Biochemist: The target is a type II toxin-antitoxin system RelE/ParE family toxin from Alphaproteobacteria.

Its sequence is: MRRRIGSGAGPKAVTYRVTLTAKAGRDLVRLADFLAGHNENAARRAGATIKTALRSLARMPTRARRISDDLHEFDLRFGKSGYVVQFRVVQHDVVIARIFHMREDRTSPDD

The starting minibinder is: MSKKERKKRKKKLRKTLHKSLKKAERMEKKGGDAVIEVFMVIWQAAEAIGEEIDFQKILESSDKELIKEAKRLIKKFEGQ

Modelled complex:
């Protein structure tokens, strides 16, 4: 049988559903708590940047560097600091595994 | 855990949720993106009542929509 399953529209870009593990959800709660201790303008900018970055994972998540079998990572920098987002791609789901605060001094060659 | 300890934990969480919701409302009024602040409310309230979260929908929603959802979840949490 050579019937193709098609829609009335042309080919669609693949869109991934972005989900969180329980641990990633708690990471994000801790991040929100940390940002509440900063001035509100800085917290707003950080929040907007993080939201935009996480939304972007819905469309081409495998462009982020792979750090092991199915685990990807990307750095999200703003100001003198930033965050690292680790996630897996399973079928059409992006599963956020961890969100870390980034330290510049962790790039030491001796690590 | 005793009935007294469960009530104490619920009362503490309620205070935390309302404090965080007020912060999110201030940030939204200032025209900022409050998504991370309101996410904290949504995540913690949903976890307490056993409701699943659609994170993709959170990422696609406006701050005003998220604040409305957070209020719904807090009300449900308080009614348990």
């Amino acid at each position: 049988m050579r019937r193709r399953i098609g829609s009335g529209a042309g080919p669609k870009a693949v869109t991934y559903r972005v989900t969180l593990t329980a641990k990633a959800g708690r990471d994000l709660v801790r991040l929100a708590d940390f940002l509440a201790g900063h001035n509100e303008n800085a917290a707003r900018r950080a929040g907007a940047t993080i939201k935009t970055a996480l939304r972007s994972l819905a469309r081409m998540p495998t462009r982020a560097r792979r750090i092991s079998d199915d685990l990807h990572e990307f750095d999200l920098r703003f100001g003198k600091s930033g965050y690292v987002v680790q996630f897996r791609v399973v079928q059409h789901d992006v599963v956020i595994a961890r969100i870390f605060h980034m330290r510049e001094d962790r790039t030491s060659p001796d690590d | 855990m005793s009935k007294k300890e469960r009530k104490k934990r619920k009362k503490k969480l309620r205070k935390t949720l309302h404090k965080s919701l007020k912060k999110a409302e201030r940030m939204e009024k200032k025209g900022g993106d409050a998504v991370i602040e309101v996410f904290m409310v949504i995540w913690q309230a949903a976890e307490a009542i056993g409701e699943e979260i659609d994170f993709q929908k959170i990422l696609e929603s406006s701050d005003k929509e998220l604040i409305k959802e957070a209020k719904r979840l807090i009300k449900k949490f308080e009614g348990q």

Structural biologist: All structures and binding changes discussed here are computed predictions, not laboratory measurements.

Biochemist: Binder I36 sits against target A32, G47 and I50, Q44 meets target V29, and D54 grazes target R17. How does I36M/Q44D/D54A compare with the starting design?

Structural biologist: Its predicted binding falls far short, so we keep the start. The variant cannot be placed reliably on the target, leaving no contacts to show which mutation is responsible.

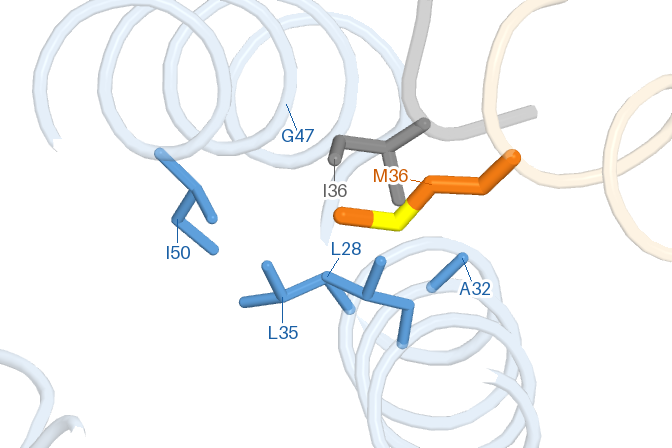
I36M is shown near target A32, G47 and I50, with the old side chain gray, the new one orange and target residues blue. Each close-up shows one of several predicted models, with close polar atoms joined by dashes; the text follows the consensus of the predictions, so the two can differ.

Biochemist: Binder M27 rests on target R44, and F39, in the second helix, on target L20 and L28. What is M27L/F39E likely to do to binding?

Structural biologist: Likely diminish it sharply, and no dependable complex emerges. I suspect F39E, since burying a charge against two leucines is costly, but its effect cannot be separated from that of M27L.

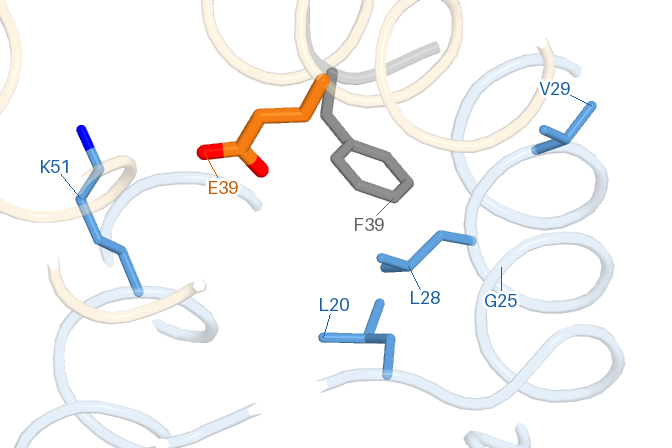
F39E is shown with target L20, L28 and V29.

Biochemist: Binder W43 spans target L20, A22, G25 and V29, while M27 meets target R44 and D33 meets target A48. If we make M27A/D33M/W43S, do we lose affinity?

Structural biologist: Yes, predicted affinity falls. M33 still reaches target A48, but A27 and S43 hardly touch the toxin. The binder shifts and loses both salt bridges to target E40. Serine probably cannot fill the space the broad tryptophan ring occupied.

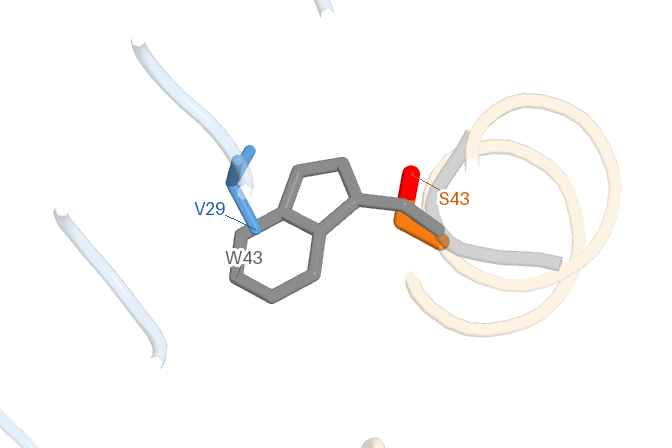
W43S is shown beside target V29, with the old binder laid onto the new pose.

Biochemist: In the second helix, V35 touches target K51, and E37 skims target A32 and A36. How is binding affected by V35W/E37D?

Structural biologist: Very positively, in the prediction, and this becomes the best design so far. W35 reaches target L28 as well as K51, while D37 has no lasting contact. Elsewhere, binder E47 gains a salt bridge to target R26. The larger ring plausibly extends the hydrophobic interface, though either mutation could contribute.

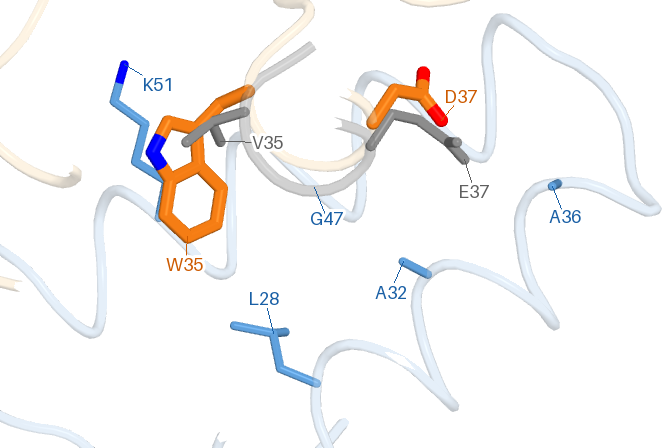
V35W and E37D are shown with target L28, A32, A36 and K51.

Biochemist: Binder F39 lies on target L20 and L28, D54 grazes target R17, and F55, in the third helix, covers target V18, T19, L20 and L54. Is F39L/D54L/F55I enhancing, neutral or detrimental?

Structural biologist: Strongly detrimental to predicted binding. L39 keeps only target L28, I55 keeps only target V18 and L20, and binder L54 remains peripheral. Being hydrophobic seems insufficient here, perhaps because the smaller side chains lack the reach of the rings.

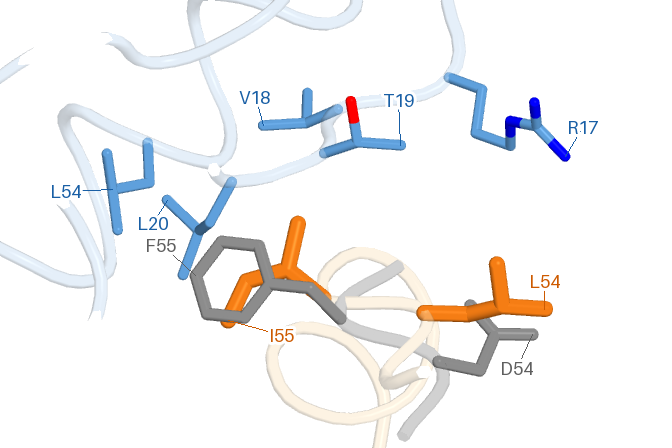
F55I and D54L are shown with target R17, V18, T19, L20 and L54.

Biochemist: Binder K23 leans on target E40, and the loop residue D33 on target A48. How does K23I/D33E compare with the best design so far?

Structural biologist: It matches it closely in predicted affinity and is not carried forward. I23 only brushes target R44, while E33 touches both target R44 and A48. Keeping an acid in the loop probably changes little.

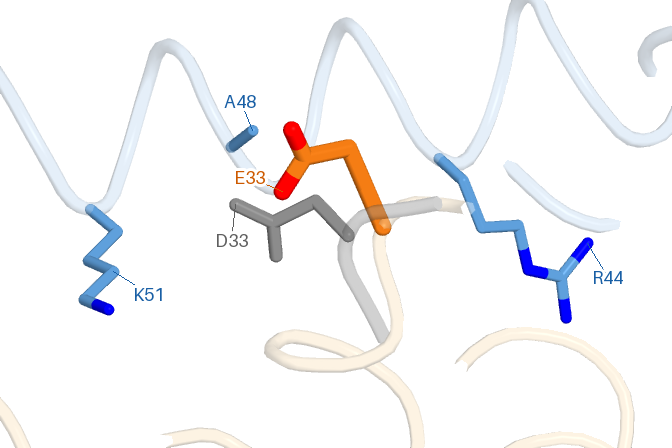
D33E is shown with target R44, A48 and K51.

Biochemist: Binder M27 contacts target E40 and R44, M40 contacts target V29, A32 and D33, and W43 covers target L20, G25 and V29. What should M27A/M40I/W43T do to binding?

Structural biologist: It is expected to weaken it. A27 retains target R44, I40 retains only target A32, and T43 scarcely reaches target V29. New salt bridges form elsewhere, but apparently cannot make up for the lost packing.

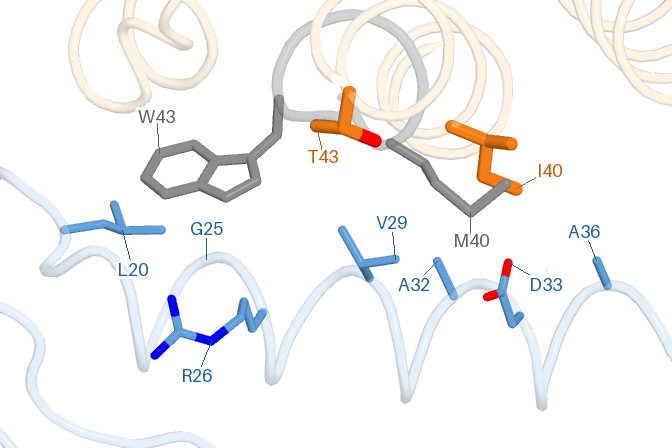
W43T and M40I are shown with target L20, G25, V29, A32 and D33.

Biochemist: Binder F39 and W43 share target L20, with the first also on target L28 and the second on target G25 and V29. Does F39R/W43Y cost us affinity?

Structural biologist: Yes, predicted affinity drops steeply, and the binding arrangement becomes uncertain. Charged arginine probably suits the leucine patch poorly, and the smaller ring at position 43 may add to the loss.

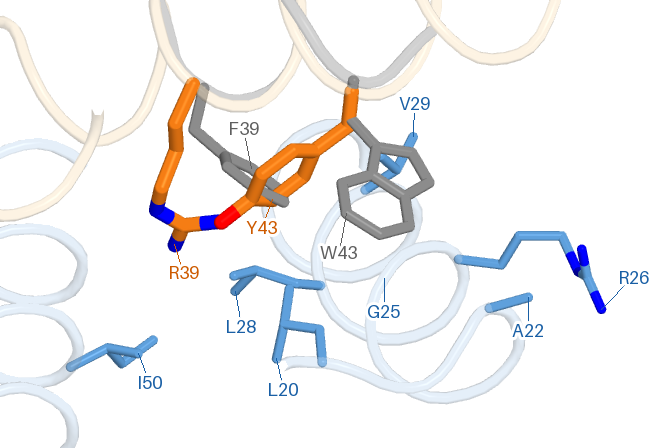
W43Y and F39R are shown near target L20, G25, L28 and V29, with the variant laid onto the earlier design's pose.

Biochemist: Binder W35 lies against target L28 and K51, Q44 touches target V29, and D54 skims target R17. How does binding respond to W35D/Q44W/D54Y?

Structural biologist: Very negatively, as modelled, with no trustworthy placement to inspect. Trading W35 for a small acid would remove nonpolar surface beside target L28, but the two new bulky residues could also interfere.

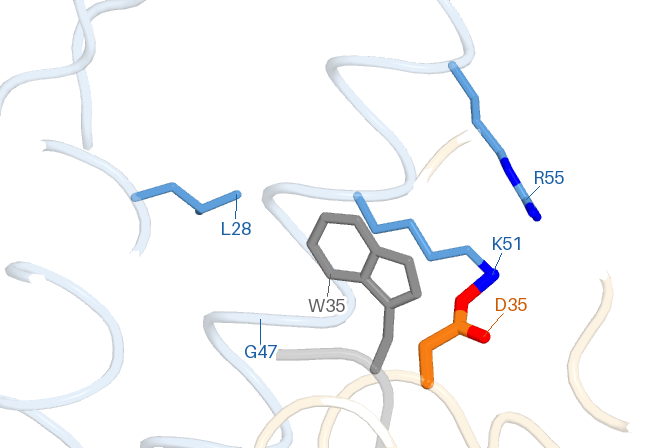
W35D is shown with target L28, G47 and K51.

Biochemist: In the first helix, binder R26 forms a salt bridge with target E40, and in the loop D33 touches target A48. How would you classify R26K/D33S?

Structural biologist: As about neutral for predicted binding, so we do not adopt it. K26 barely reaches target E40, and S33 stays on target A48. That suggests this salt bridge contributes little.

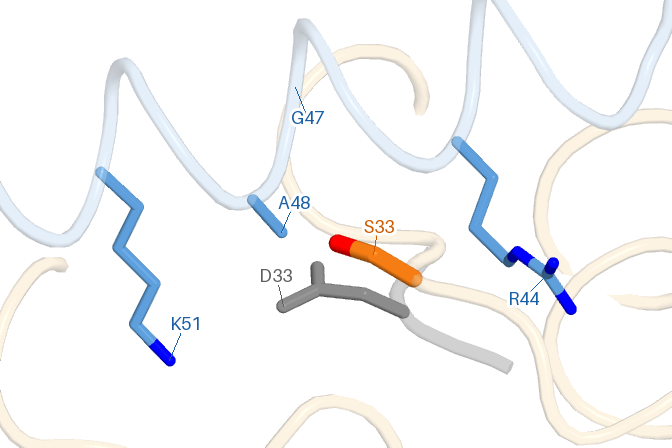
D33S is shown with target R44, A48 and K51.

Biochemist: Binder G32 grazes target R44, I36 fits against target L28, A32 and G47, and Q44 meets target V29. How does G32K/I36L/Q44L measure up to the best design so far?

Structural biologist: It outperforms it in predicted binding and takes its place. K32 now rests on target R44, L36 and L44 keep their predecessors' partners, and binder D33 gains a salt bridge to target K51. Leucine may suit target V29 better than polar glutamine does, but no mutation can be credited alone.

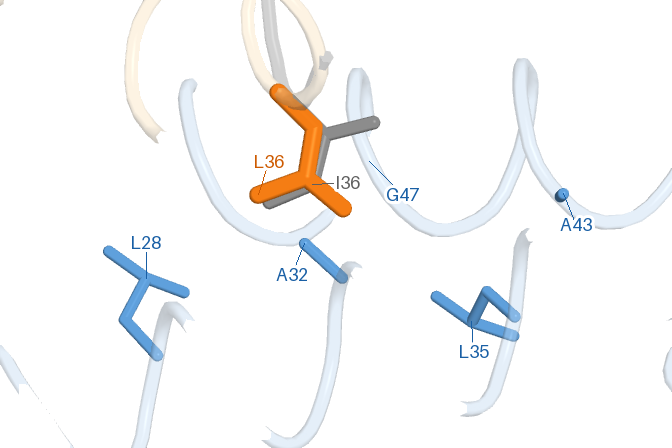
I36L is shown with target L28, A32 and G47.

Biochemist: With binder K32 on target R44, and W35 on target L28 and K51, what is K32Y/W35E likely to do?

Structural biologist: Greatly reduce binding, by the prediction. Y32 stays on target R44, and E35 forms a salt bridge with target K51, which binder D33 gives up. Both E35 and binder L36 are out of contact with target L28. A charge pair seems a poor substitute for the tryptophan's packing.

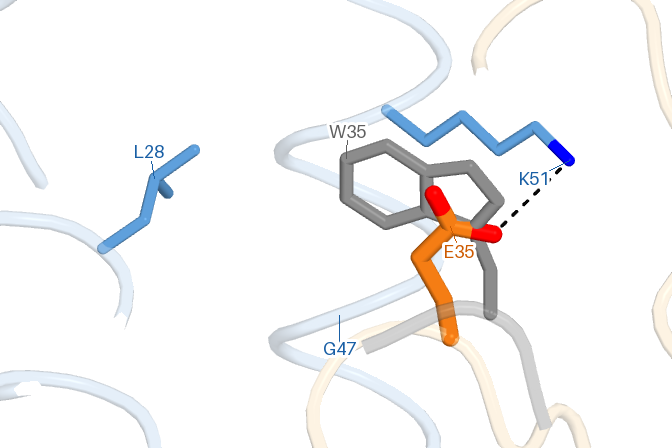
W35E is shown with target L28, G47 and K51.

Biochemist: Binder R26 pairs with target E40. F55 and L59 both contact target V18 and L54, and the L59 backbone hydrogen-bonds to target R55. Do we lose affinity with R26N/F55D/L59K?

Structural biologist: Yes, the predicted loss is large, and no reliable complex remains. Two charges facing a nonpolar patch are the likelier cause, given how little the salt bridge from binder R26 seemed to matter earlier.

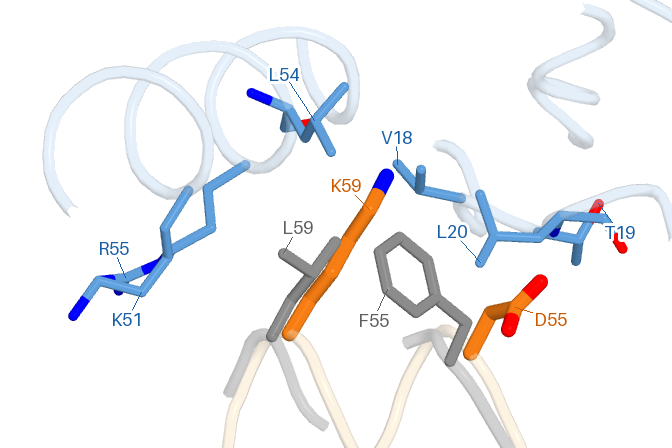
F55D and L59K are shown near target V18, L20, L54 and R55, with the variant laid onto the earlier design's pose.

Biochemist: Binder K23 skims target A36 and E40, K32 touches target R44, and L59 sits on target V18 and L54. How is binding affected by K23L/K32F/L59F?

Structural biologist: Hardly at all, in the prediction, so the best design so far stands. L23 stays marginal, F32 adds target E40 and N41, and F59 adds packing against target K51 and R55. Losses may offset this, as binder W35 leaves target L28 and Q56 loses its backbone pairing with target V18.

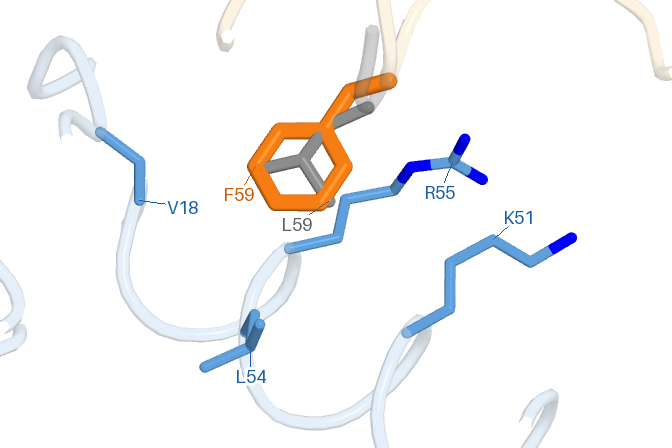
L59F is shown with target V18, K51, L54 and R55.

Biochemist: Binder L36 meets target L28, A32 and G47, F39 meets target L20 and L28, and F55 spans target V18 to L20 and L54. Would you call L36F/F39Q/F55V enhancing, neutral or detrimental?

Structural biologist: Severely detrimental to computed affinity. F36 reaches new partners in target L31, L35 and I50, but Q39 makes only glancing contact and V55 keeps just target T19 and L20. A ring at position 36 apparently does not compensate for removing the other two.

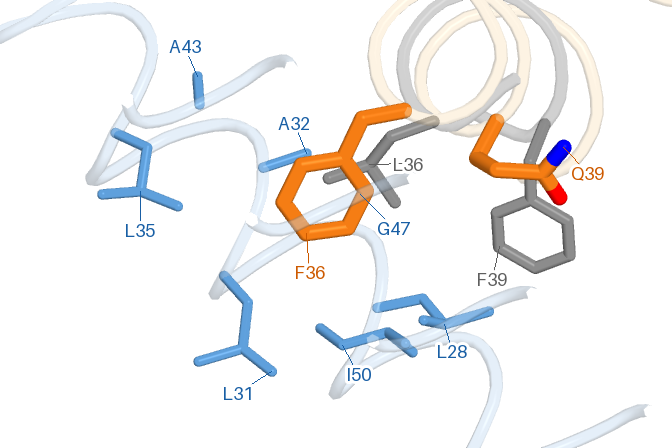
L36F and F39Q are shown with target L28, L31, A32, L35 and I50.

Biochemist: Binder M40 lies on target V29 and A32, beside W43 on target L20, A22, G25 and V29. How does M40N/W43Y compare with the best design so far?

Structural biologist: Its predicted affinity falls short. Y43 hydrogen-bonds to the backbone of target A22 and contacts target G25, R26 and V29, but loses L20, while N40 only brushes the surface. Reduced nonpolar coverage at either position could be responsible.

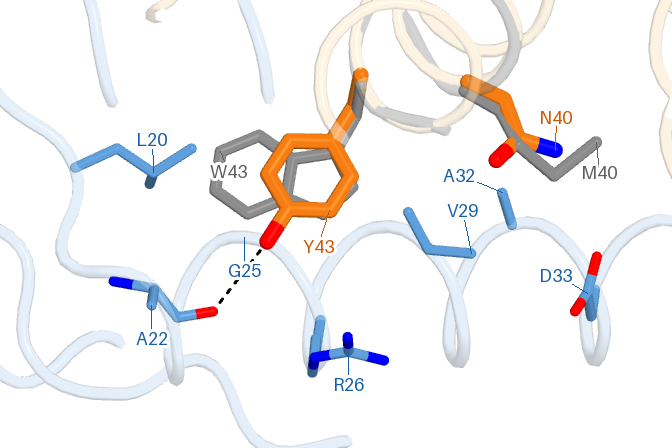
W43Y and M40N are shown with target L20, A22, G25, V29 and A32.

Biochemist: Binder R26 pairs with target E40, M27 touches target E40 and R44, and Q56 rests on target R17 while hydrogen-bonding to the backbone of target V18. What do you expect from R26E/M27Q/Q56D?

Structural biologist: Little change in predicted binding, and it is not kept. E26 and Q27 largely let go of the target, suggesting that these first-helix contacts are dispensable. D56 preserves the glutamine's contacts, including the backbone pairing with the target strand.

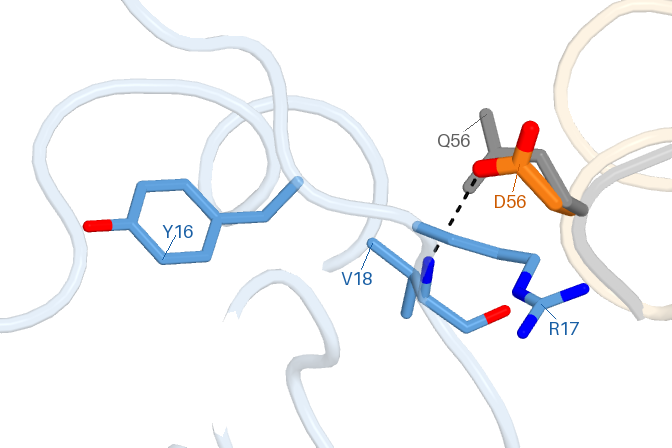
Q56D is shown with target Y16, R17 and V18.

Biochemist: Binder M40 covers target V29 and A32, W43 covers target L20, A22, G25 and V29, and Q56 engages target R17 and V18. If we make M40R/W43E/Q56E, does affinity suffer?

Structural biologist: Yes, it is predicted to fall. R40 forms a salt bridge with target D33, and E56 with target R17. However, E43 keeps only target G25 and V29, the hydrogen bonds to target V18 disappear, and binder W35 and L36 leave target L28. The new charge pairs seem worth less than what they replace.

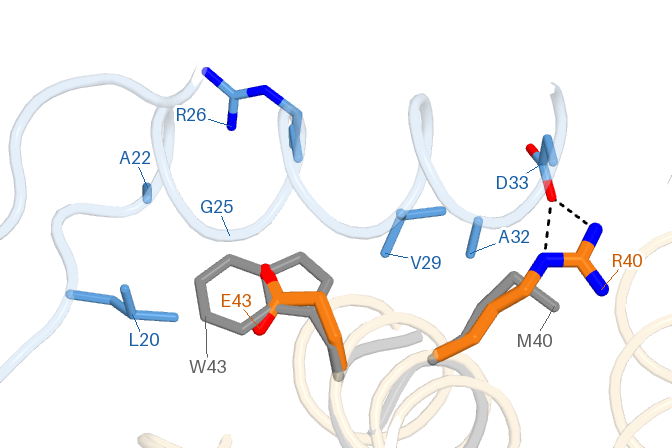
W43E and M40R are shown with target L20, G25, V29, A32 and D33.

Biochemist: Which design is best overall?

Structural biologist: The one combining V35W/E37D with G32K/I36L/Q44L. It has a confidently modelled interface and is predicted to bind far better than the start.

Its sequence is: MSKKERKKRKKKLRKTLHKSLKKAERMEKKGKDAWLDVFMVIWLAAEAIGEEIDFQKILESSDKELIKEAKRLIKKFEGQ

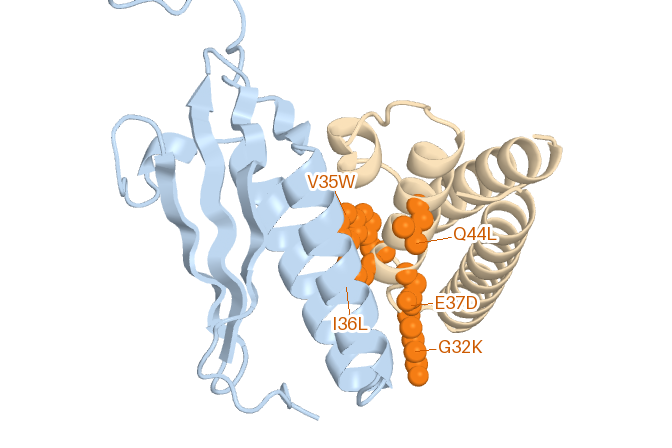
The whole complex is shown with the target pale blue, the binder pale orange and side chains that differ from the start as orange spheres.

Biochemist: What does this target want from a binder?

Structural biologist: The predictions favor broad hydrophobic coverage of target V18, L20, L28, V29, A32 and L54 by the binder's second and third helices. Because the mutations come in groups, individual roles are inferred. The pattern points to large aromatics, with tryptophan at binder positions 35 and 43 and phenylalanine at 39 and 55. Nonpolar L36, M40, L44 and L59 surround them, and position 56 pairs its backbone with target V18, using either glutamine or aspartate.

Binder positions 23, 26, 27, 32 and 33 appear tolerant of varied chemistry. The changes to avoid are shrinking the central aromatics and putting polar or charged residues on the hydrophobic face, even where they offer a new salt bridge or hydrogen bond.